User: The target is L-fucose mutarotase from Pseudonocardiaceae, possibly a single domain of it: MIRSVDPRLPPDVLFLLWAMGHGDEVAVVDSCYLVGQDGQLRGTVVQMGGADILQAVRAVLSAVQLDTSFVADPVRQVEHAESGPSCEVRRAVQVEVDDALGFRCSIAAVPHREFHEQVRNCYGLILTGDAREQGNFILRKGLDVTPSSVLSPNGQRSP
The starting design is an 84-residue minibinder: HNLSYDDMSNEEIREKVIRFARNTAEVFQARAKNSGRPVDFEQARARLRSFMEKMRDFFPGVFTEEEIDEIVDRIIEEMKEEQQ

In silico complex, binder last:
Amino acid sequence: MIRSVDPRLPPDVLFLLWAMGHGDEVAVVDSCYLVGQDGQLRGTVVQMGGADILQAVRAVLSAVQLDTSFVADPVRQVEHAESGPSCEVRRAVQVEVDDALGFRCSIAAVPHREFHEQVRNCYGLILTGDAREQGNFILRKGLDVTPSSVLSPNGQRSP
Amino acid sequence: HNLSYDDMSNEEIREKVIRFARNTAEVFQARAKNSGRPVDFEQARARLRSFMEKMRDFFPGVFTEEEIDEIVDRIIEEMKEEQQ
């Protein structure tokens, strides 16, 4: 089980993702995202300045399970115009999400003001080096994989 | 230029792990403040313990079981003191 984690993950990113619990969310944002403006991020900011959005999403998906048990849209993107470079990034991220899950899980769009509020409430934020301004995402962590914990309605399980 | 775990000393690993465990405590405190409810220390302890156990398993030989208990207990005590 230890060997399933990509050893190329920056340590701060891995530690962030593993400190998250079920239902916690992480934002993955481009280099143009204004951290701290108009409000305080309540979580931890970690740097992935050598990665683009797609590489950062792959890193997240390699270290956490997405929450497909309690929400319909564990991956969300800031809403952008239907044309332009954000469509390419969205399509590429959609492929990675579907591949990680083994089924289609559509990425929901969130209006700009609502998205910013959701980012402020994330457990943490991964700041990438991606110069494309329209690629910001939120990913919700699900349960660690154990067969019995999936069927337990009453509470937490020891992994 | 972001280094892999193979380039970190045991002390660097310990320092970062403890810092991220404290970040977890800060999230619990912020959520309690935003909800107007007291911190759920039982849940916080469970989350801190789970994180530390993952770190123990991923970095063999860096943490003992006794050290994990001490770190979790210390962070929980710090959280309780900050509620004063």
Where do they meet?

Model: The site centres on a target helix bearing P11, D12, L14, F15, L16, W18 and A19. Around it lie loop residues such as P7 to P10, G21, R42, Y123 and D144, and strand residues D24, T44 and V46. The binder presents two helices and nearby loops to this surface. All structures and outcomes here come from a structure prediction model, and no binding was measured.

User: The starting design is the first parent, meaning the best design so far. What does N34K/R47K do?

Model: It is predicted to bind much more weakly. In the parent, N34 on the first helix rests against target R42. R47 on the second hydrogen-bonds to the backbone of target A19, lies against G21 and forms a salt bridge with D24. The variant has no reliable placement, so its contacts are unknown and neither replacement can be singled out.

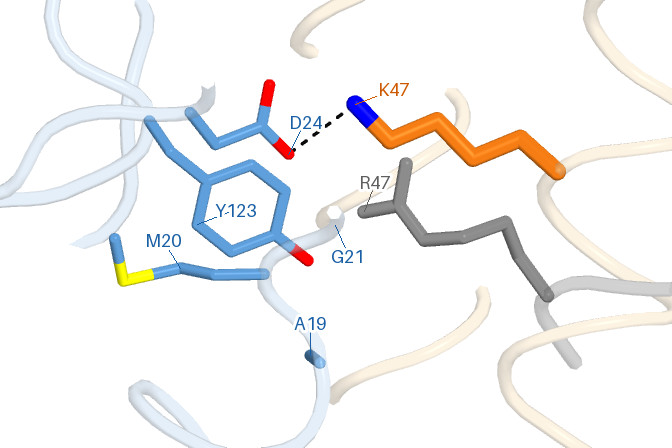
R47K beside target A19, G21 and D24, with the old side chain gray, the new one orange and the target's residues blue. Each close-up shows one of several predicted models, with close polar atoms joined by dashes; the description keeps to bonds found in a majority of the models.

User: What about Y5V/F59L, both in binder loops?

Model: This pair is predicted to bind more tightly and becomes the parent. Y5 hydrogen-bonds to the backbone of target L9 and touches P11 and L14, while valine keeps only P11. L59 meets target F15 as F59 does. Binder K54, D57 and F58 also lose contacts, so the contacts do not explain the gain.

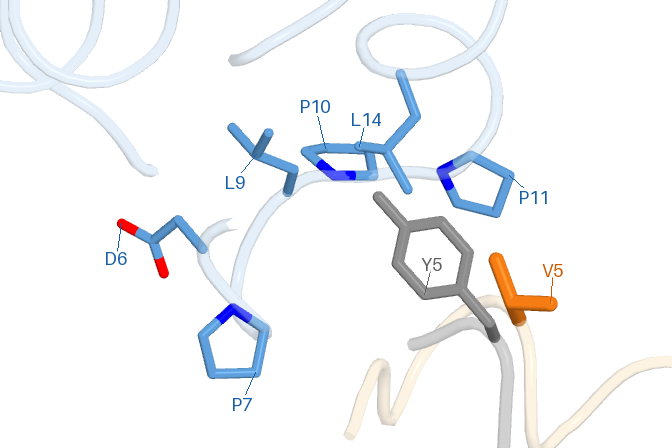
Y5V near target L9, P10, P11 and L14.

User: And L59I on that new parent?

Model: Predicted binding is about the same, so L59 stays. Isoleucine has no lasting contact with target F15, though binder V5 now reaches that ring. The contact from position 59 appears dispensable.

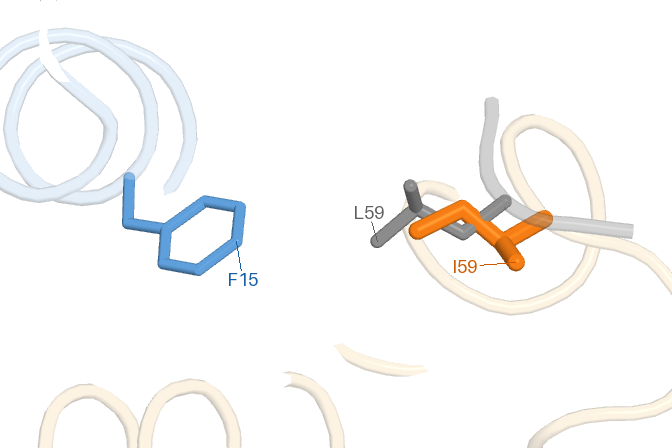
L59I with target F15.

User: How does K16V fare?

Model: Much weaker binding is predicted. K16, on the first helix, lies along target P11 and F15 and forms a salt bridge with D12. Valine, short and uncharged, keeps only F15. Binder V5 shifts from P11 to F15, R31 loses its salt bridge to target D24, and R47 leaves G21. Lysine's reach and charge probably help seat the whole binder.

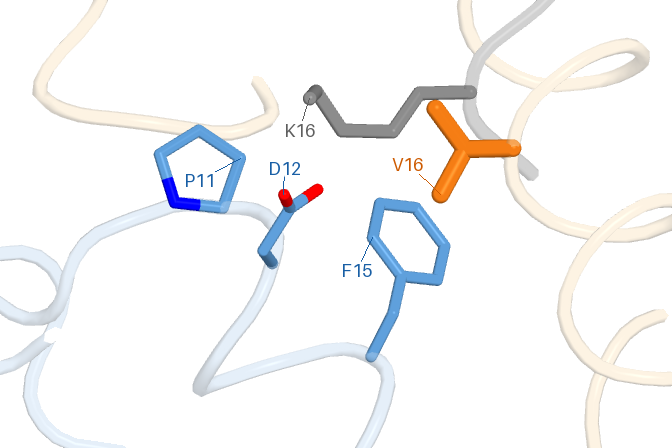
K16V among target P11, D12 and F15.

User: What happens with S4Y/F20R?

Model: The prediction shows no real change, and the parent stays. Loop residue S4 only grazes the target, whereas tyrosine lies along R8 to P11. On the first helix, F20 covers target D12, F15, L16, T44 and V46. Arginine keeps F15 and L16, adds A19 and hydrogen-bonds to T44. Gains and losses may cancel, but this trial cannot separate them.

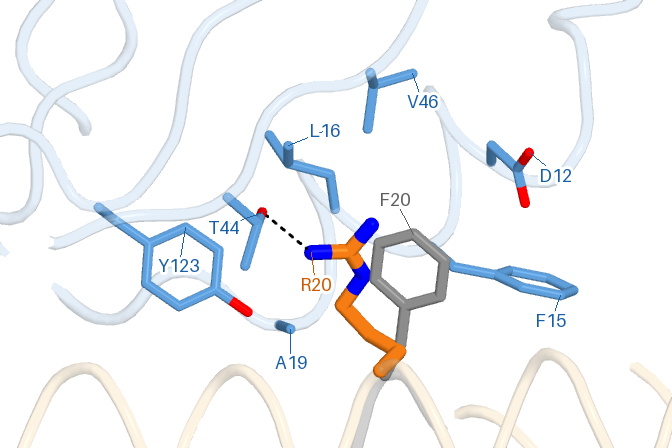
F20R with target D12, F15, L16, A19, T44 and V46.

User: What does V5I/V17P/R47F give?

Model: A design predicted to bind far more weakly, with no dependable docking arrangement. In the parent, V5 touches target P11, V17 touches F15, and R47 links A19 and D24. Proline could disrupt the first helix, and phenylalanine cannot make arginine's side-chain hydrogen bonds. Both are plausible causes, but neither is isolated.

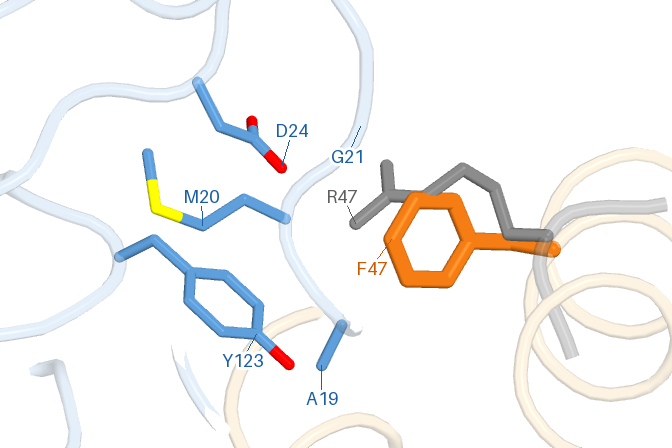
R47F near target A19, G21 and D24.

User: How about V17I/F20M/F51M?

Model: That combination is predicted to bind more weakly. I17 still touches target F15. M20 keeps F15 and L16 and adds A19, but gives up D12, T44 and V46. On the second helix, F51 meets target W18 and A19, while methionine meets only A19. Binder K54 also trades its salt bridge with D144 for a hydrogen bond to the target's M20 backbone. Flexible chains may cover this surface less well than flat rings.

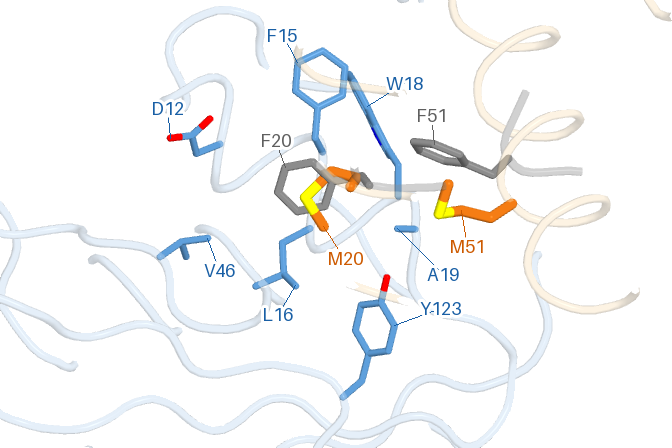
F20M and F51M with target D12, F15, L16, W18, A19 and V46.

User: And T24D/R31L/M55Y?

Model: Predicted binding is much weaker, and the model cannot place the binder with confidence. In the parent's first helix, T24 hydrogen-bonds to target Y123 and R31 pairs with target D24. On the second, M55 nestles against F15 and W18. The trial adds a negative charge, removes a positive one and enlarges a packed side chain, any of which could matter.

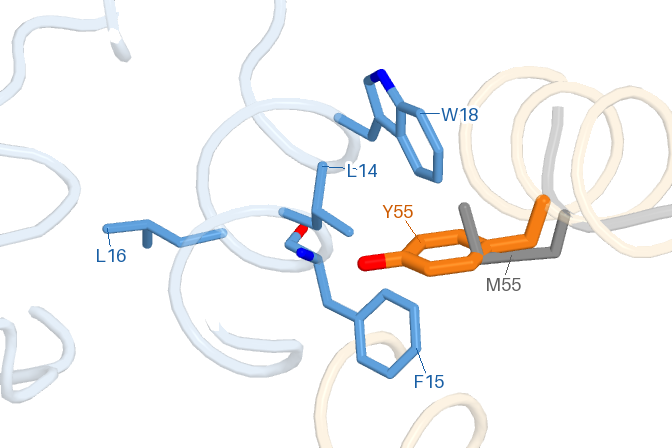
M55Y near target L14, F15 and W18, with the variant laid onto the parent's pose.

User: What is the result of M8R/F58V?

Model: The binder is predicted to hold more weakly. Its loop residue M8 touches target P11, while arginine finds no stable partner. F58, on the second helix, contacts the target's V5 and W18, and valine retains only W18. The binder shifts, its own V5 leaves P11, and K54 loses its salt bridge to D144. Reduced nonpolar packing is a possible cause.

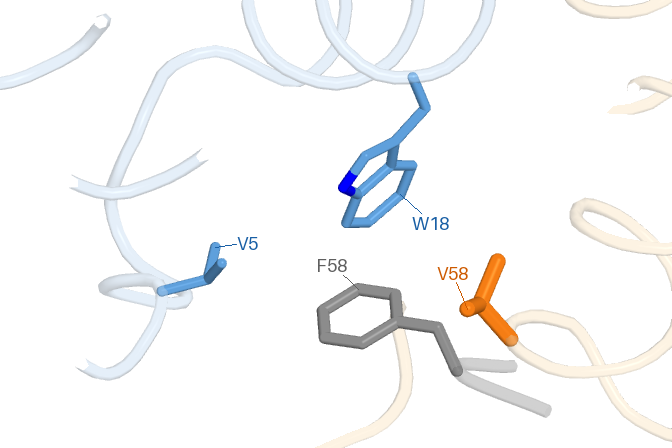
F58V with target V5 and W18.

User: What does H1E/R47K do?

Model: It is predicted to bind much more weakly. Binder position 1 makes no persistent contact as either residue. K47 only brushes target D24, losing the salt bridge, the A19 hydrogen bond and the G21 contact. That makes R47K the likelier cause, although it is not tested alone. Preserving charge need not preserve hydrogen-bond geometry.

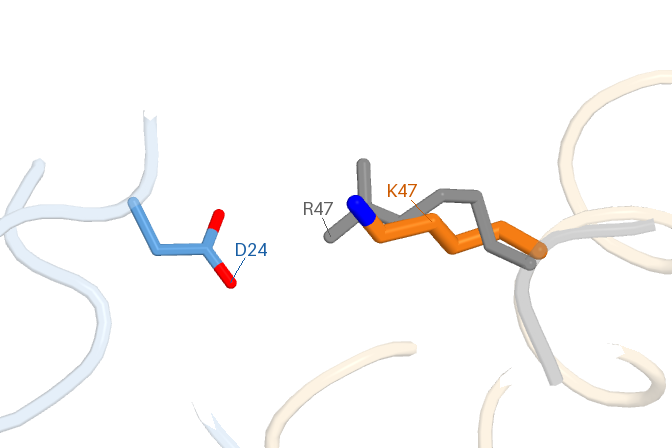
R47K near target D24, with the old binder laid onto the new pose.

User: How does F51Y compare?

Model: Predicted binding is essentially unchanged, and F51 is retained. Tyrosine keeps target A19 but loses W18, and binder R47 slips off G21. The position seems to tolerate an added hydroxyl without benefiting from it.

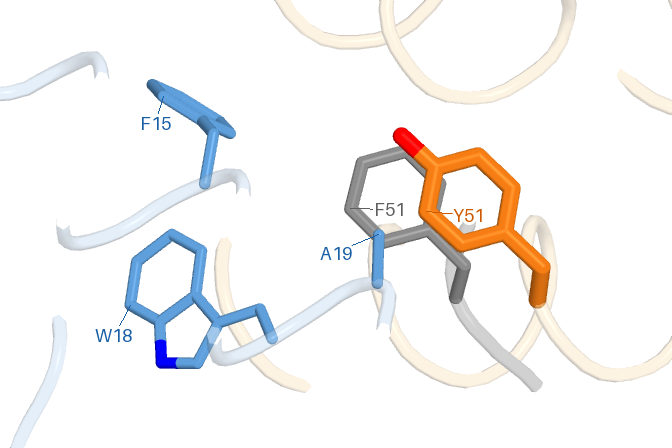
F51Y beside target F15, W18 and A19.

User: And V17I/R31E/F51M?

Model: This variant is predicted to bind far more weakly. I17 keeps target F15, M51 again loses W18, and binder F20 moves from D12 toward A19. E31 has no stable contact, where R31 pairs with target D24. The drop exceeds that of V17I/F20M/F51M, which suggests that a negative charge facing an aspartate is costly, though position 20 differs too.

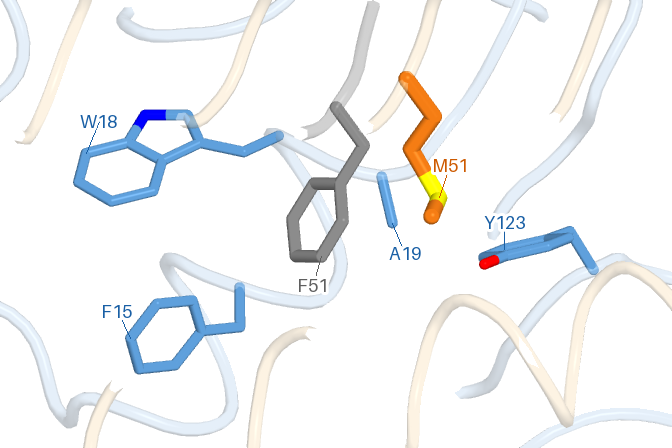
F51M with target F15, W18, A19 and Y123.

User: What about R47Q?

Model: It is predicted to bind much more tightly and takes over as the parent. Glutamine keeps the hydrogen bond to the target's A19 backbone and the G21 contact, and meets D24 through a hydrogen bond in place of the salt bridge. Binder K54 gains W18, while L59 largely leaves F15. Considering the lysine variants too, this spot seems to reward well-placed hydrogen bonds over positive charge, and the shorter amide may fit better.

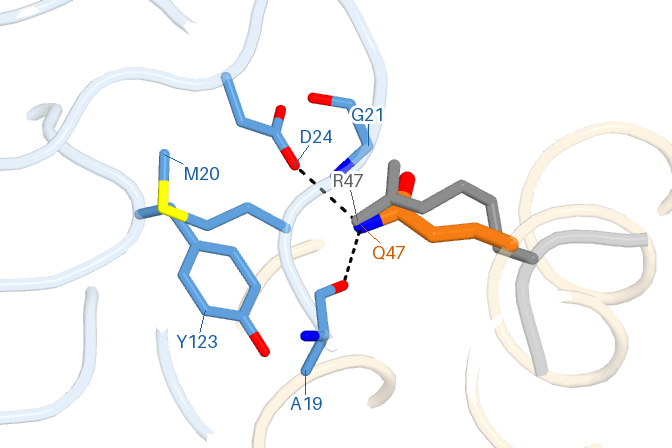
R47Q with target A19, G21 and D24.

User: What follows from F51V/M55R/L59V?

Model: Far weaker predicted binding, with no trustworthy placement. In the parent, F51 covers target F15, W18 and A19, M55 touches F15 and W18, and L59 just skims F15. Shrinking the ring and bringing a charge into this nonpolar cluster could each be harmful, but the trial does not distinguish them.

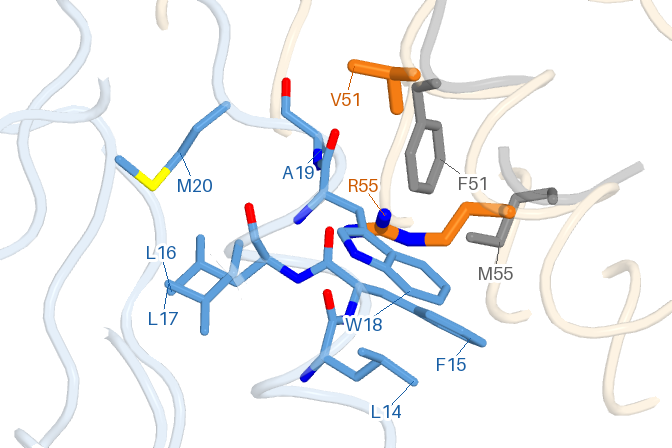
M55R and F51V near target F15, W18 and A19, with the variant laid onto the parent's pose.

User: How does S4T/F20H/T24V turn out?

Model: Tighter binding is predicted, making it the new parent. T4 contacts target R8, where serine only grazes P11. H20 gives up V46 but still touches D12, F15 and L16, and adds a hydrogen bond to D12. Binder V24 trades threonine's hydrogen bond to Y123 for packing against Y123 and A19. A polar ring by the aspartate and a nonpolar group by the alanine both make chemical sense, but the credit belongs to the set.

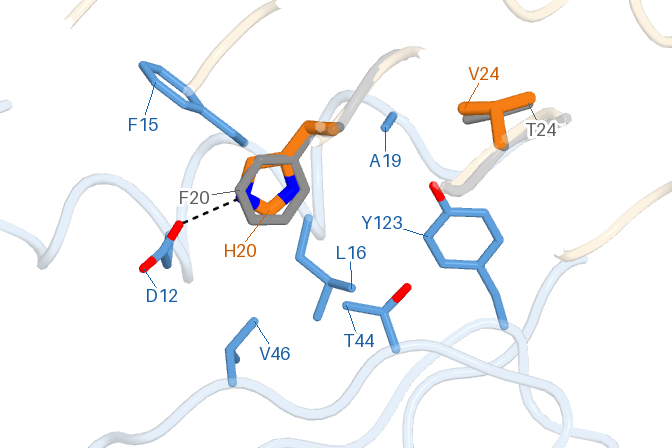
F20H and T24V with target D12, F15, L16, A19 and Y123.

User: And H20R?

Model: It is predicted to bind more weakly. Arginine replaces histidine's hydrogen bond to target D12 with a salt bridge and touches F15, L16 and A19. However, binder K16 loses its packing against P11 and D12, and N23 its packing against T44. In this parent, the longer side chain may disturb its neighbours more than the salt bridge repays.

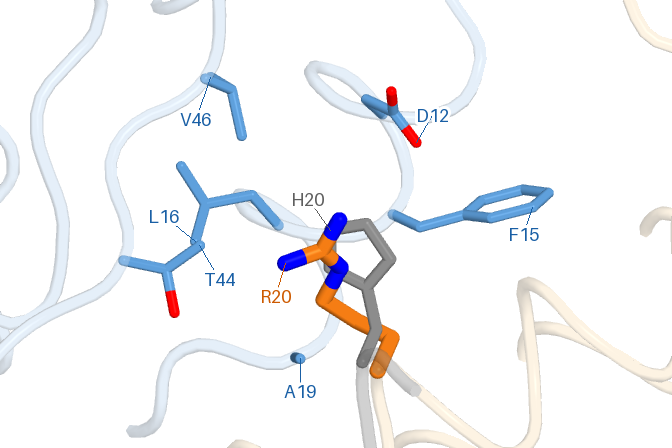
H20R with target D12, F15, L16, A19 and T44.

User: What does R31K/F51Y/K54Q do?

Model: The model predicts weaker binding. K31 keeps the salt bridge to target D24, and Y51 keeps F15, W18 and A19. On the second helix, Q54 touches W18 as lysine does and adds a hydrogen bond to its backbone. These contacts do not explain the decline. Elsewhere, binder N23 and V24 lose packing against T44 and Y123, which may contribute.

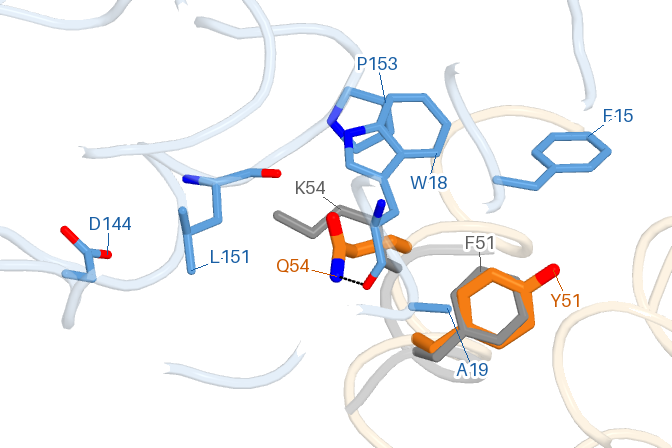
F51Y and K54Q with target F15, W18, A19 and D144.

User: How about L3E?

Model: It makes little difference to predicted binding, so L3 stays. Either side chain at this loop position only skirts target L9, P10 and P11, which probably explains the tolerance.

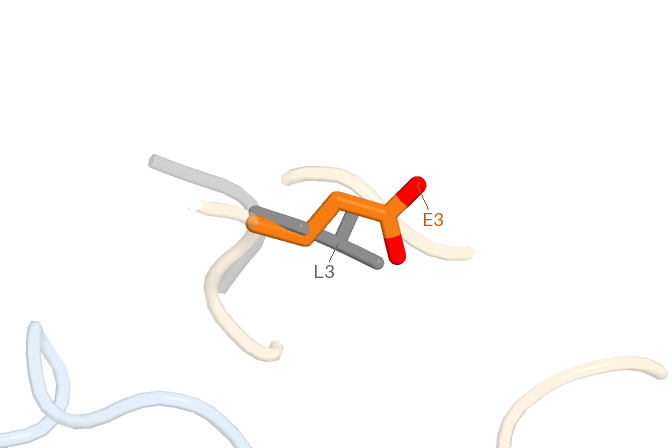
L3E, with no target residue close enough to be drawn.

User: Which design is best overall?

Model: The one carrying S4T/Y5V/F20H/T24V/R47Q/F59L. It is predicted to bind much more tightly than the starting design, with a confidently modelled interface: HNLTVDDMSNEEIREKVIRHARNVAEVFQARAKNSGRPVDFEQARAQLRSFMEKMRDFLPGVFTEEEIDEIVDRIIEEMKEEQQ

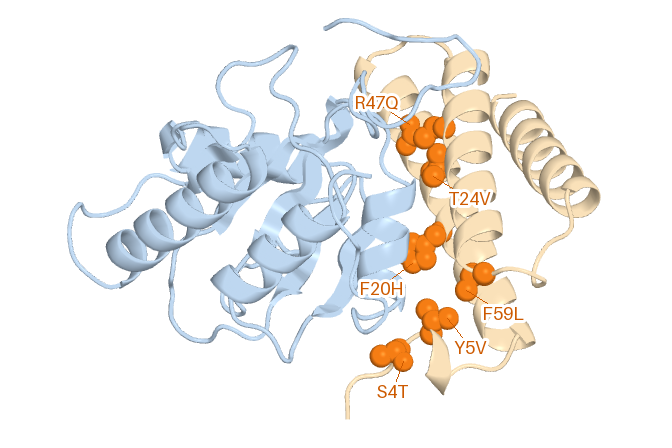
The final complex, with the target pale blue, the binder pale orange and side chains that differ from the start as orange spheres.

User: So what does this target want from a binder?

Model: The predictions favor nonpolar cover over target F15, W18 and A19, supplied by binder V17, V24, F51, M55 and F58. At position 51, phenylalanine works and tyrosine is tolerated alone. Binder V5 and M8 cover target P11, while V24 and V27 rest on Y123.

Around that patch, they favor precisely placed polar groups. Target D12 is met by binder K16, R19 and H20. Position 16 appears to need a long, positive side chain, and at 20 the compact histidine does better than arginine. Target D24 is met by R31 and Q47, whose neutral amide also reaches the A19 backbone. R47Q is the clearest single gain.

The predictions argue against valine at 16 and arginine in place of H20. Less directly, since these come in combinations, they disfavor lysine or phenylalanine at 47, losing the positive charge at 31, and shrinking or charging the nonpolar cluster. Peripheral positions 3 and 59 seem more forgiving, and extra contacts alone do not ensure tighter predicted binding.